# Substitutions in a nanobody against a prolyl hydroxylase family protein

The target is a prolyl hydroxylase family protein from Burkholderiales.

Target sequence: MYYPTGAGSEPHHDYLAPTNAANRESIARSGQRVSTLVTYLNDVPEGGQTVFPQLGLAVSPIRGNACYFEYGDGKGGVDARSLHASAAVIRGEKWVMTKWMRERRFVAAGSQNSIR

Starting nanobody, numbered sequentially along the chain: QVQLQESGGGLVQAGGSLRLSCAASGGTIRRLDMAWFRQAPGKAREFAAGIFWVGGFTDYEDSVKGRFTISRDNAKNTMYLQMNSLKPEDTAVYYCAALRAPPVYRLSRAEQYDYWGKGTQVTVSS

Predicted complex (target, then binder):
Amino acid sequence: MYYPTGAGSEPHHDYLAPTNAANRESIARSGQRVSTLVTYLNDVPEGGQTVFPQLGLAVSPIRGNACYFEYGDGKGGVDARSLHASAAVIRGEKWVMTKWMRERRFVAAGSQNSIR
Amino acid sequence: QVQLQESGGGLVQAGGSLRLSCAASGGTIRRLDMAWFRQAPGKAREFAAGIFWVGGFTDYEDSVKGRFTISRDNAKNTMYLQMNSLKPEDTAVYYCAALRAPPVYRLSRAEQYDYWGKGTQVTVSS
Repeated sequence: MYYPTGAGSEPHHDYLAPTNAANRESIARSGQRVSTLVTYLNDVPEGGQTVFPQLGLAVSPIRGNACYFEYGDGKGGVDARSLHASAAVIRGEKWVMTKWMRERRFVAAGSQNSIR
Repeated sequence: QVQLQESGGGLVQAGGSLRLSCAASGGTIRRLDMAWFRQAPGKAREFAAGIFWVGGFTDYEDSVKGRFTISRDNAKNTMYLQMNSLKPEDTAVYYCAALRAPPVYRLSRAEQYDYWGKGTQVTVSS
């Protein structure tokens, strides 16, 4: 994912809301998103923090660092504390690698359901 | 080096309002995360409110949420704390503080702050 100077995101959750056909198809094929790993691929000279407003927490984008968070609430919903945003890039640019982990659907021996 | 000076403290009756200011000199607050901490007599210093320099996101201690509003004016190099519906338990010395963003940080963690004001007394009478 790429954020040029001036870019950021609004506060959001990575949980796939089942409110449109694309999300419903994605959930059916691969399961719901349960956690996110964000790896920072470069240093951002100014701005670009990952901010968790409900926690008063920020992570600065330093090359080679990563931010991991889970967002299941144990009841099939989303933990409000996982609300996050990419703060605007003030100088430079921000490159991240984002990996979304899905619940496992393993129907052979050892079936596991990680719905939270 | 950034130097911080609080003002606006004083004596106010319960239910009243005060606005604290934290004026900065020797550097800009534009790239600093900032907070208000308070210390009541005989108690540990505690977080009251904080504001990230990026995005203007704020955090509040539960006991002040809805009554206090933190804000900043980068052009005046000043942070504010609007305190409404004041209670006797809000009586404390109020400190402003600022930090430069380390790799991971929380607004509520006093030990992370690099710059501190000298404090301003707020007294709320019954």

All structures and binding effects here are computed rather than measured, and may be mistaken.

## Step 1: L99M+R106L

Q: In the binder's CDR3, Leu99 has no lasting target contact, while Arg106 rests against target Leu57 and hydrogen-bonds to the Leu55 backbone. What does L99M+R106L do?

A: Predicted affinity is higher, and this design becomes the parent for the next step. Met99 stays off the target, and Leu106 keeps the Leu57 contact without the hydrogen bond. A nonpolar neighbor may suit Leu57, though neither substitution is tested alone.

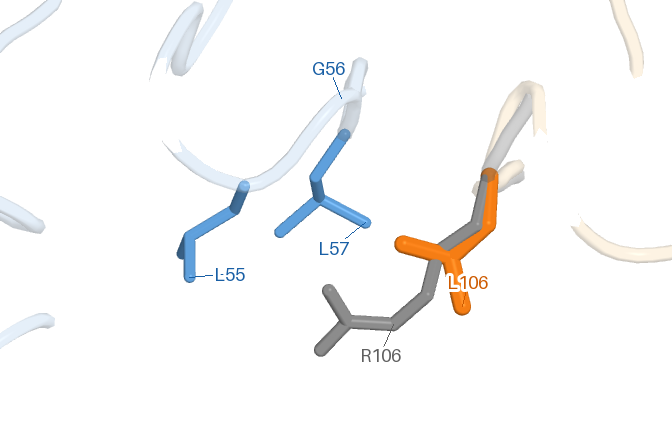
R106L beside target Leu55, Gly56 and Leu57, with the old side chain gray, the new one orange and target residues blue. Dashes in these pictures mark polar contacts in a single prediction; only those that persist from model to model count as bonds in the text.

## Step 2: P102R

Q: Binder Pro102, in CDR3, hydrogen-bonds through its backbone to target Ser60. How does arginine fare here?

A: P102R is computed to be favorable and is carried forward. Arg102 makes the same backbone bond, so the contacts leave the gain unexplained.

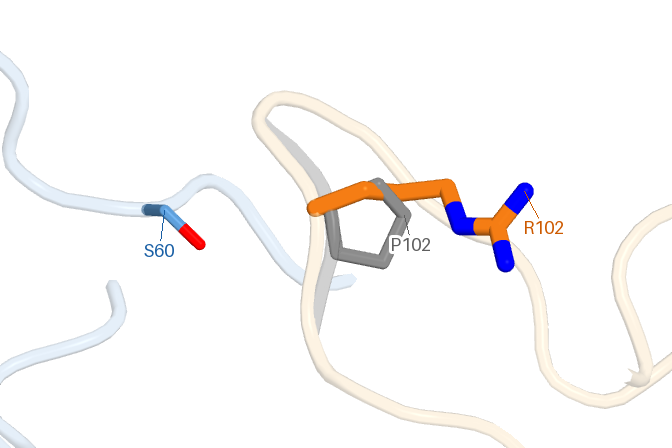
P102R next to target Ser60.

## Step 3: F52Y+P103T+Y105N

Q: Phe52 of CDR2 lies against target strand residues Val51, Gly56, Leu57 and Ala58. In CDR3, Pro103 pairs backbones with target Ser60 and touches Ile62, while Tyr105 both pairs with and leans on target Ala58. What follows from F52Y+P103T+Y105N?

A: The variant is far inferior by the score, so the parent stays. Tyr52 adds hydrogen bonds to the target backbone from Gly56 to Ala58, and Thr103 preserves proline's contacts. Asn105 keeps only the backbone bond, and binder Trp53 leaves target Ile90. The new bonds may not repay the lost packing and the cost of burying a hydroxyl.

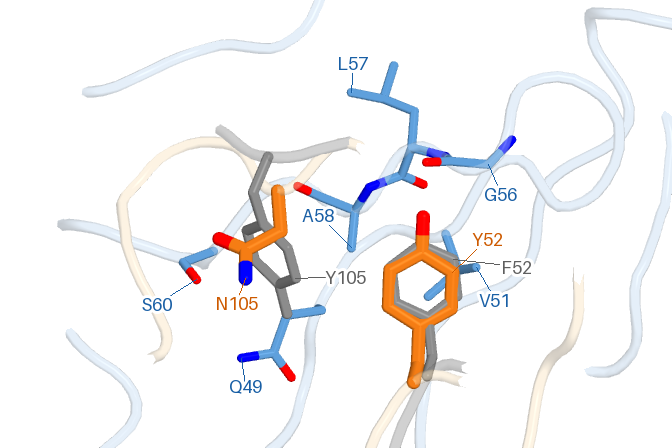
F52Y and Y105N near target Val51, Gly56, Leu57 and Ala58.

## Step 4: F52D+W53L+P103R

Q: Trp53 of CDR2 touches target Gly47 and Ile90. What if it changes along with Phe52, on the target's strands, and Pro103, beside target Ile62?

A: The set is predicted to diminish binding greatly and is dropped. No reliable binding pose emerges. A charge on the largely nonpolar patch under binder position 52 is one plausible cause.

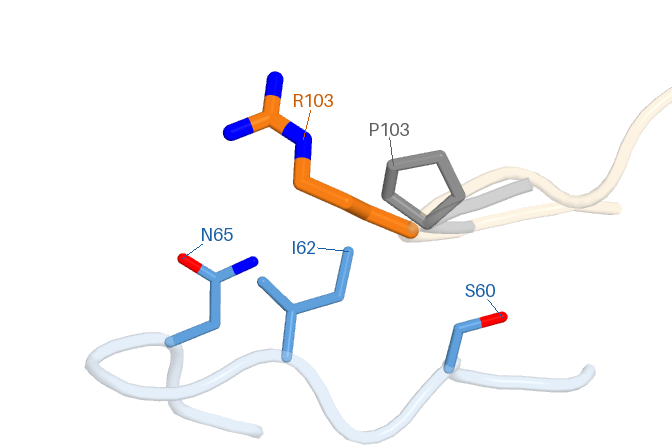
P103R with target Ser60, Ile62 and Asn65.

## Step 5: F57Q+P103G+Y105W

Q: Phe57 of CDR2 nestles among target Pro11, Val51, Pro53 and Ala85, while binder Pro103 and Tyr105 pair with the target backbone. How does F57Q+P103G+Y105W compare?

A: It is a much poorer predicted binder, and the parent stands. Its placement on the target is uncertain. Glutamine may suit the nonpolar patch badly, and glycine may loosen CDR3.

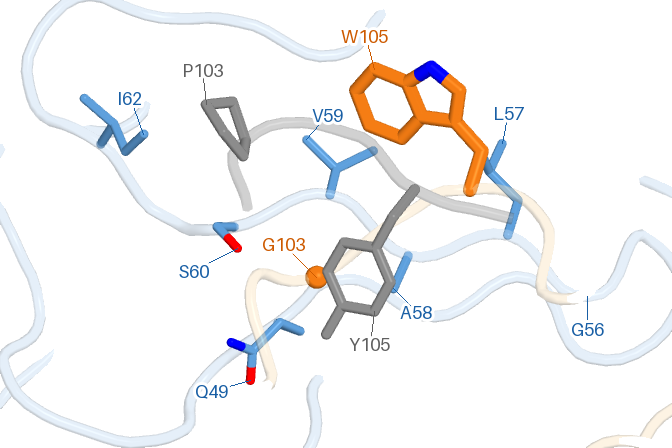
Y105W and P103G, laid onto the parent's pose, near target Ala58, Ser60 and Ile62.

## Step 6: F57P+D59E+P103L

Q: Asp59 of CDR2 touches target Gly56. What happens when it lengthens, while Phe57 by target Pro53 and Pro103 by target Ile62 are also replaced?

A: Predicted affinity is far lower, and nothing is kept. The pose is too uncertain to read contacts from, but proline probably cannot cover the surface that Phe57 does.

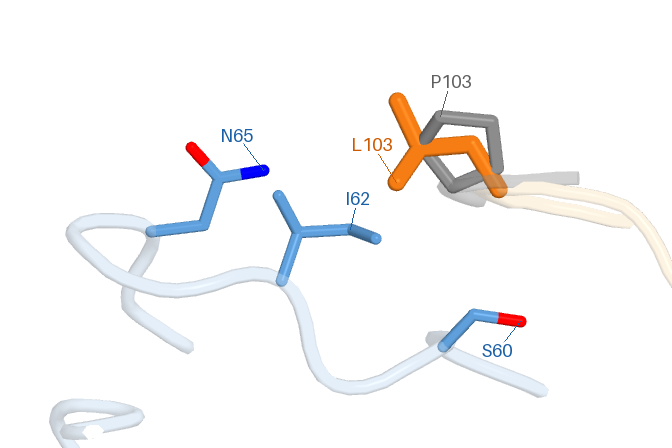
P103L near target Ser60, Ile62 and Asn65.

## Step 7: M34V+W53N+F57W

Q: Met34 of CDR1 makes no lasting target contact. Binder Trp53 meets target Gly47 and Ile90, and binder Phe57 covers the patch around target Pro53. What comes of M34V+W53N+F57W?

A: The combination is predicted to boost binding and becomes the parent. Neither Val34 nor Asn53 steadily engages the target, while Trp57 keeps phenylalanine's contacts and reaches target Ala87. The larger ring may fill this patch better, although its contribution is not isolated.

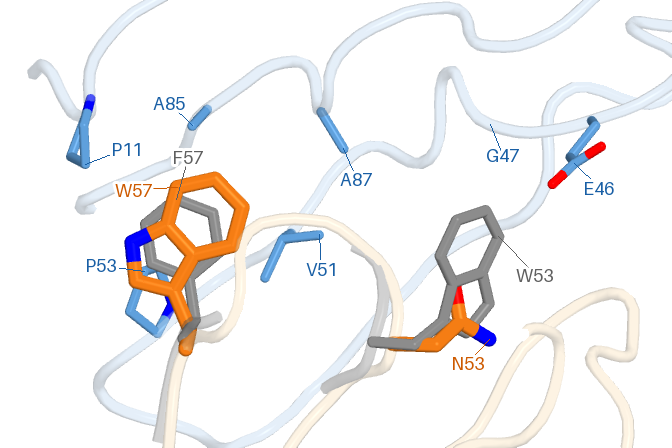
F57W and W53N with target Pro11, Gly47, Val51, Pro53, Ala85 and Ala87.

## Step 8: W57F+A101P+L106R

Q: Binder Trp57 covers that patch. In CDR3, Ala101 grazes target Gln49 and Ser60, and Leu106 meets target Leu57. What does W57F+A101P+L106R bring?

A: It is computed to be strongly unfavorable and is discarded, with no dependable pose. Two substitutions restore starting residues and may undo earlier gains, while Pro101 may distort CDR3.

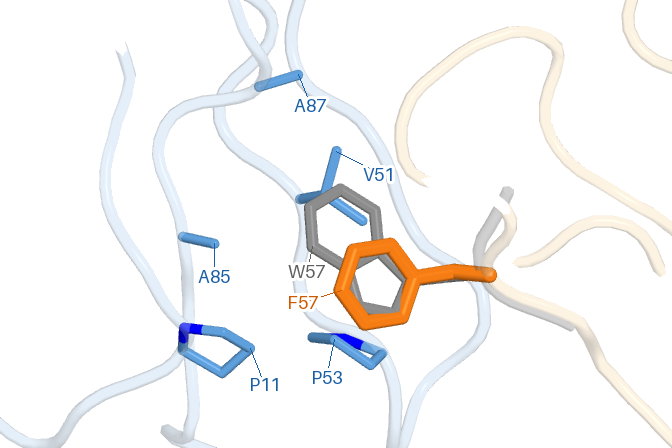
W57F, laid onto the parent's pose, among target Pro11, Val51, Pro53, Ala85 and Ala87.

## Step 9: F52M

Q: Binder Phe52 spans target Val51, Gly56, Leu57 and Ala58. What does methionine do in its place?

A: F52M is inferior by the score, so phenylalanine stays. Met52 touches the same residues, which suggests that a flat, rigid ring fits this surface better than a flexible chain.

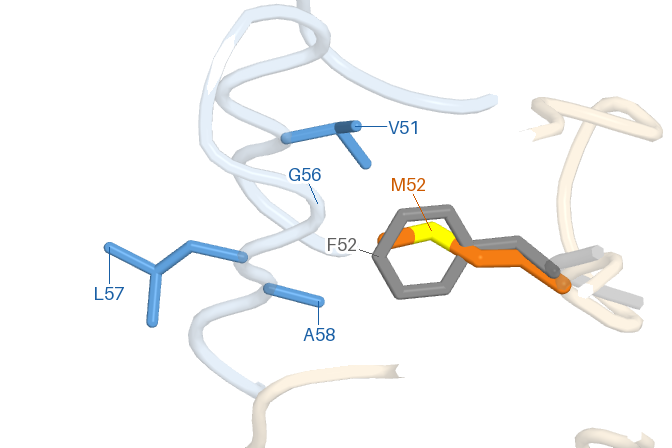
F52M against target Val51, Gly56, Leu57 and Ala58.

## Step 10: F52L+V54Y+Y105H

Q: Val54 of CDR2 contacts target Gln49 and Ala87. What if it changes together with Phe52 and Tyr105, which both touch target Ala58?

A: The result is a poorer predicted binder and is set aside. Leu52 retains only Ala58. Tyr54 hydrogen-bonds to target Glu46 and lies against it, Gly47, Gln49 and Ile90, while His105 adds a bond to target Ser60. Binder Leu107 gains packing against Gly56, and binder Arg31 loses packing against Glu46. Reduced coverage at position 52 may outweigh the additions.

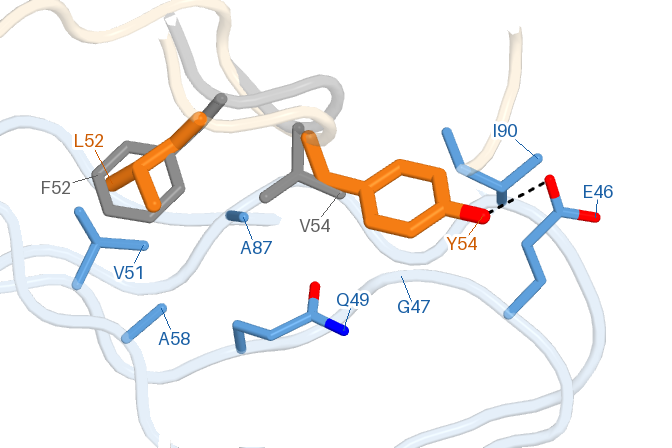
V54Y and F52L with target Glu46, Gln49, Val51, Ala58 and Ile90.

## Step 11: R31G+W57F+Y105R

Q: Arg31 of CDR1 forms a salt bridge with target Glu46 but also sits near the like-charged target Arg91. Binder Trp57 reaches target Ala85 and Ala87, and Tyr105 leans on Ala58. How does R31G+W57F+Y105R fare?

A: Predicted affinity is lower, and the parent remains. Gly31 loses the bridge, Phe57 misses Ala85 and Ala87, and binder Val54 also leaves Ala87. Arg105 gains target Gln49 and a bond to Ser60, apparently too little to compensate.

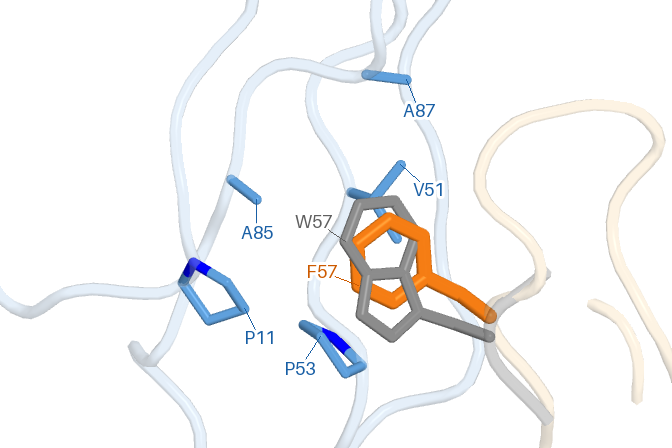
W57F beside target Pro11, Val51, Pro53, Ala85 and Ala87.

## Step 12: R30L+F52Y+L106K

Q: Arg30 of CDR1 also forms a salt bridge with target Glu46, while binder Phe52 and Leu106 both touch target Leu57. What is the effect of R30L+F52Y+L106K?

A: By the score it is far inferior, and it is not kept. Leu30 loses the bridge, and Tyr52 trades Leu57 packing for bonds to the target's Gly56 and Leu57 backbone. Lys106 touches both those residues, and Tyr105 gains target Gln49. The lost bridge and a buried hydroxyl could each contribute.

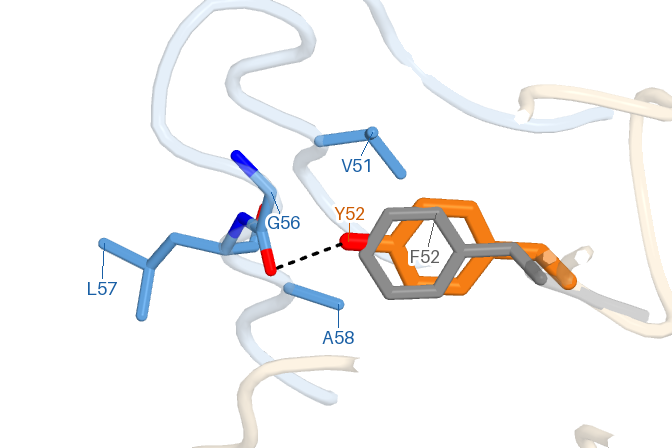
F52Y facing target Val51, Gly56, Leu57 and Ala58.

## Step 13: F52L+L107F

Q: Leu107 of CDR3 pairs backbones with target Gly56, part of the surface under binder Phe52. What if the two exchange side chains?

A: The swap is predicted to diminish binding sharply, leaving the parent in place. Phe107 keeps the bond and adds packing against Gly56, but Leu52 only brushes target Val51. Binder Val54 and Trp57 lose target Ala87, with Val54 gaining Ile90. A ring at 107 seemingly cannot replace one at 52.

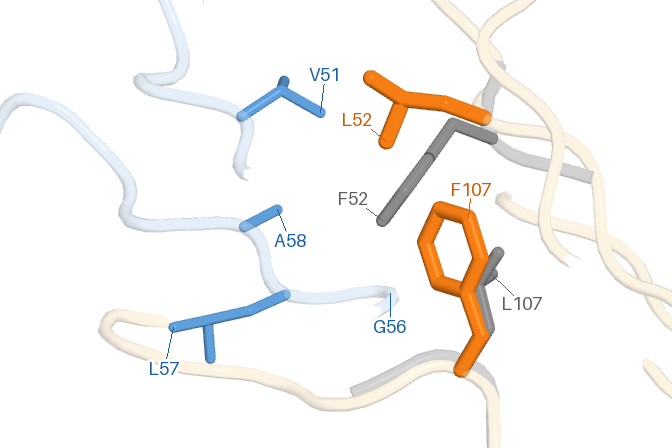
F52L and L107F around target Val51, Gly56, Leu57 and Ala58.

## Step 14: V104W

Q: Val104 of CDR3 only skims target Leu57, Ala58 and Val59. What does a much larger side chain do?

A: Predicted affinity is about unchanged, and the parent is retained. Trp104 skims the same residues, so its bulk probably goes unused.

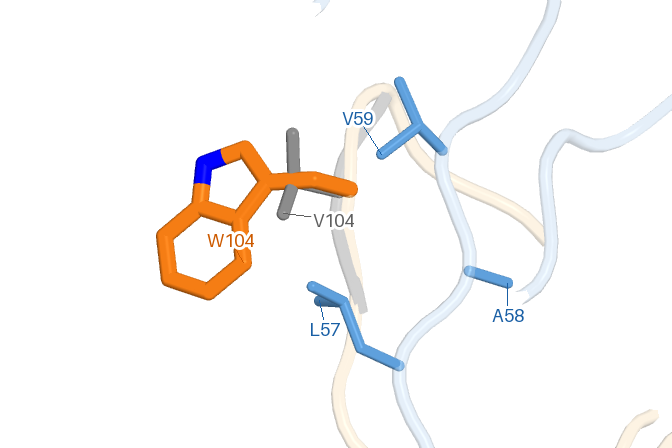
V104W alongside target Leu57, Ala58 and Val59.

## Step 15: Y105R

Q: Binder Tyr105 pairs backbones with target Ala58 and rests against it. How does Y105R do alone?

A: It is computed to be unfavorable, so tyrosine stays. Arg105 keeps the backbone bond and adds one to target Ser60, but here loses the Ala58 packing. Tyrosine's broad ring may suit this strand better than an extra polar contact does.

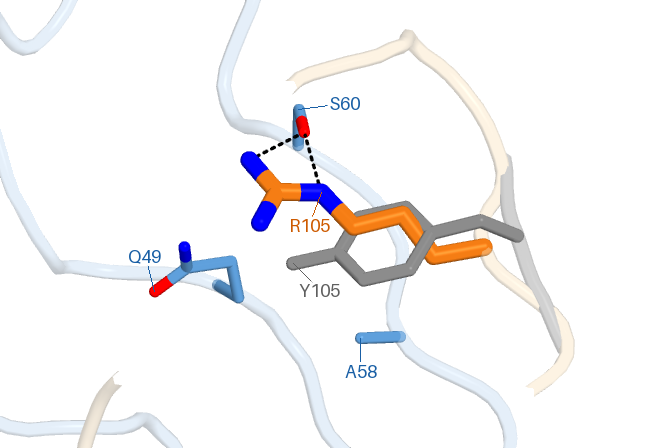
Y105R near target Gln49, Ala58 and Ser60.

## What this target wants from a binder

The best design is the parent from step 7, carrying M34V+W53N+F57W+L99M+P102R+R106L. It is far superior to the start by the score, and its interface is predicted with confidence.

Final sequence: QVQLQESGGGLVQAGGSLRLSCAASGGTIRRLDVAWFRQAPGKAREFAAGIFNVGGWTDYEDSVKGRFTISRDNAKNTMYLQMNSLKPEDTAVYYCAAMRARPVYLLSRAEQYDYWGKGTQVTVSS

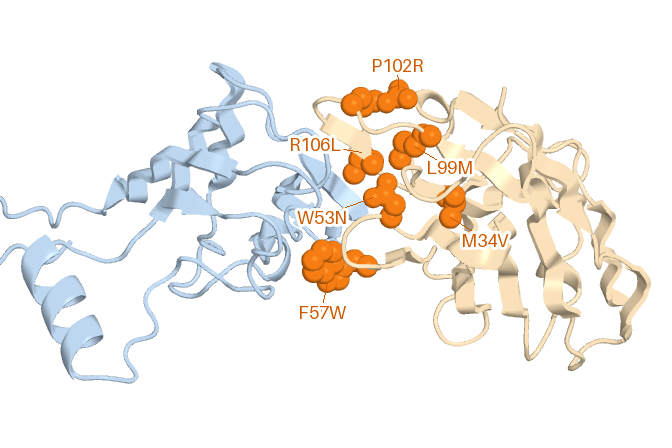
The whole final complex, with the target pale blue, the binder pale orange and side chains that differ from the start as orange spheres.

The predictions favor aromatic CDR2 side chains on the target's nonpolar surface: phenylalanine at 52, over target Val51 and Gly56 to Ala58, and probably tryptophan at 57, reaching from target Pro11 to Ala87. They favor a CDR3 whose backbone bonds to target Gly56, Ala58 and Ser60, with arginine at 102, tyrosine at 105 and perhaps leucine at 106. Binder Arg30 and Arg31 complement target Glu46, though their value is never tested alone.

The predictions argue against replacing binder Phe52 or Tyr105, even for extra hydrogen bonds, and added bulk at 104 brings nothing. Replacing Pro103, or putting proline at 57 or 101, also looks risky, although that evidence comes only from combined substitutions.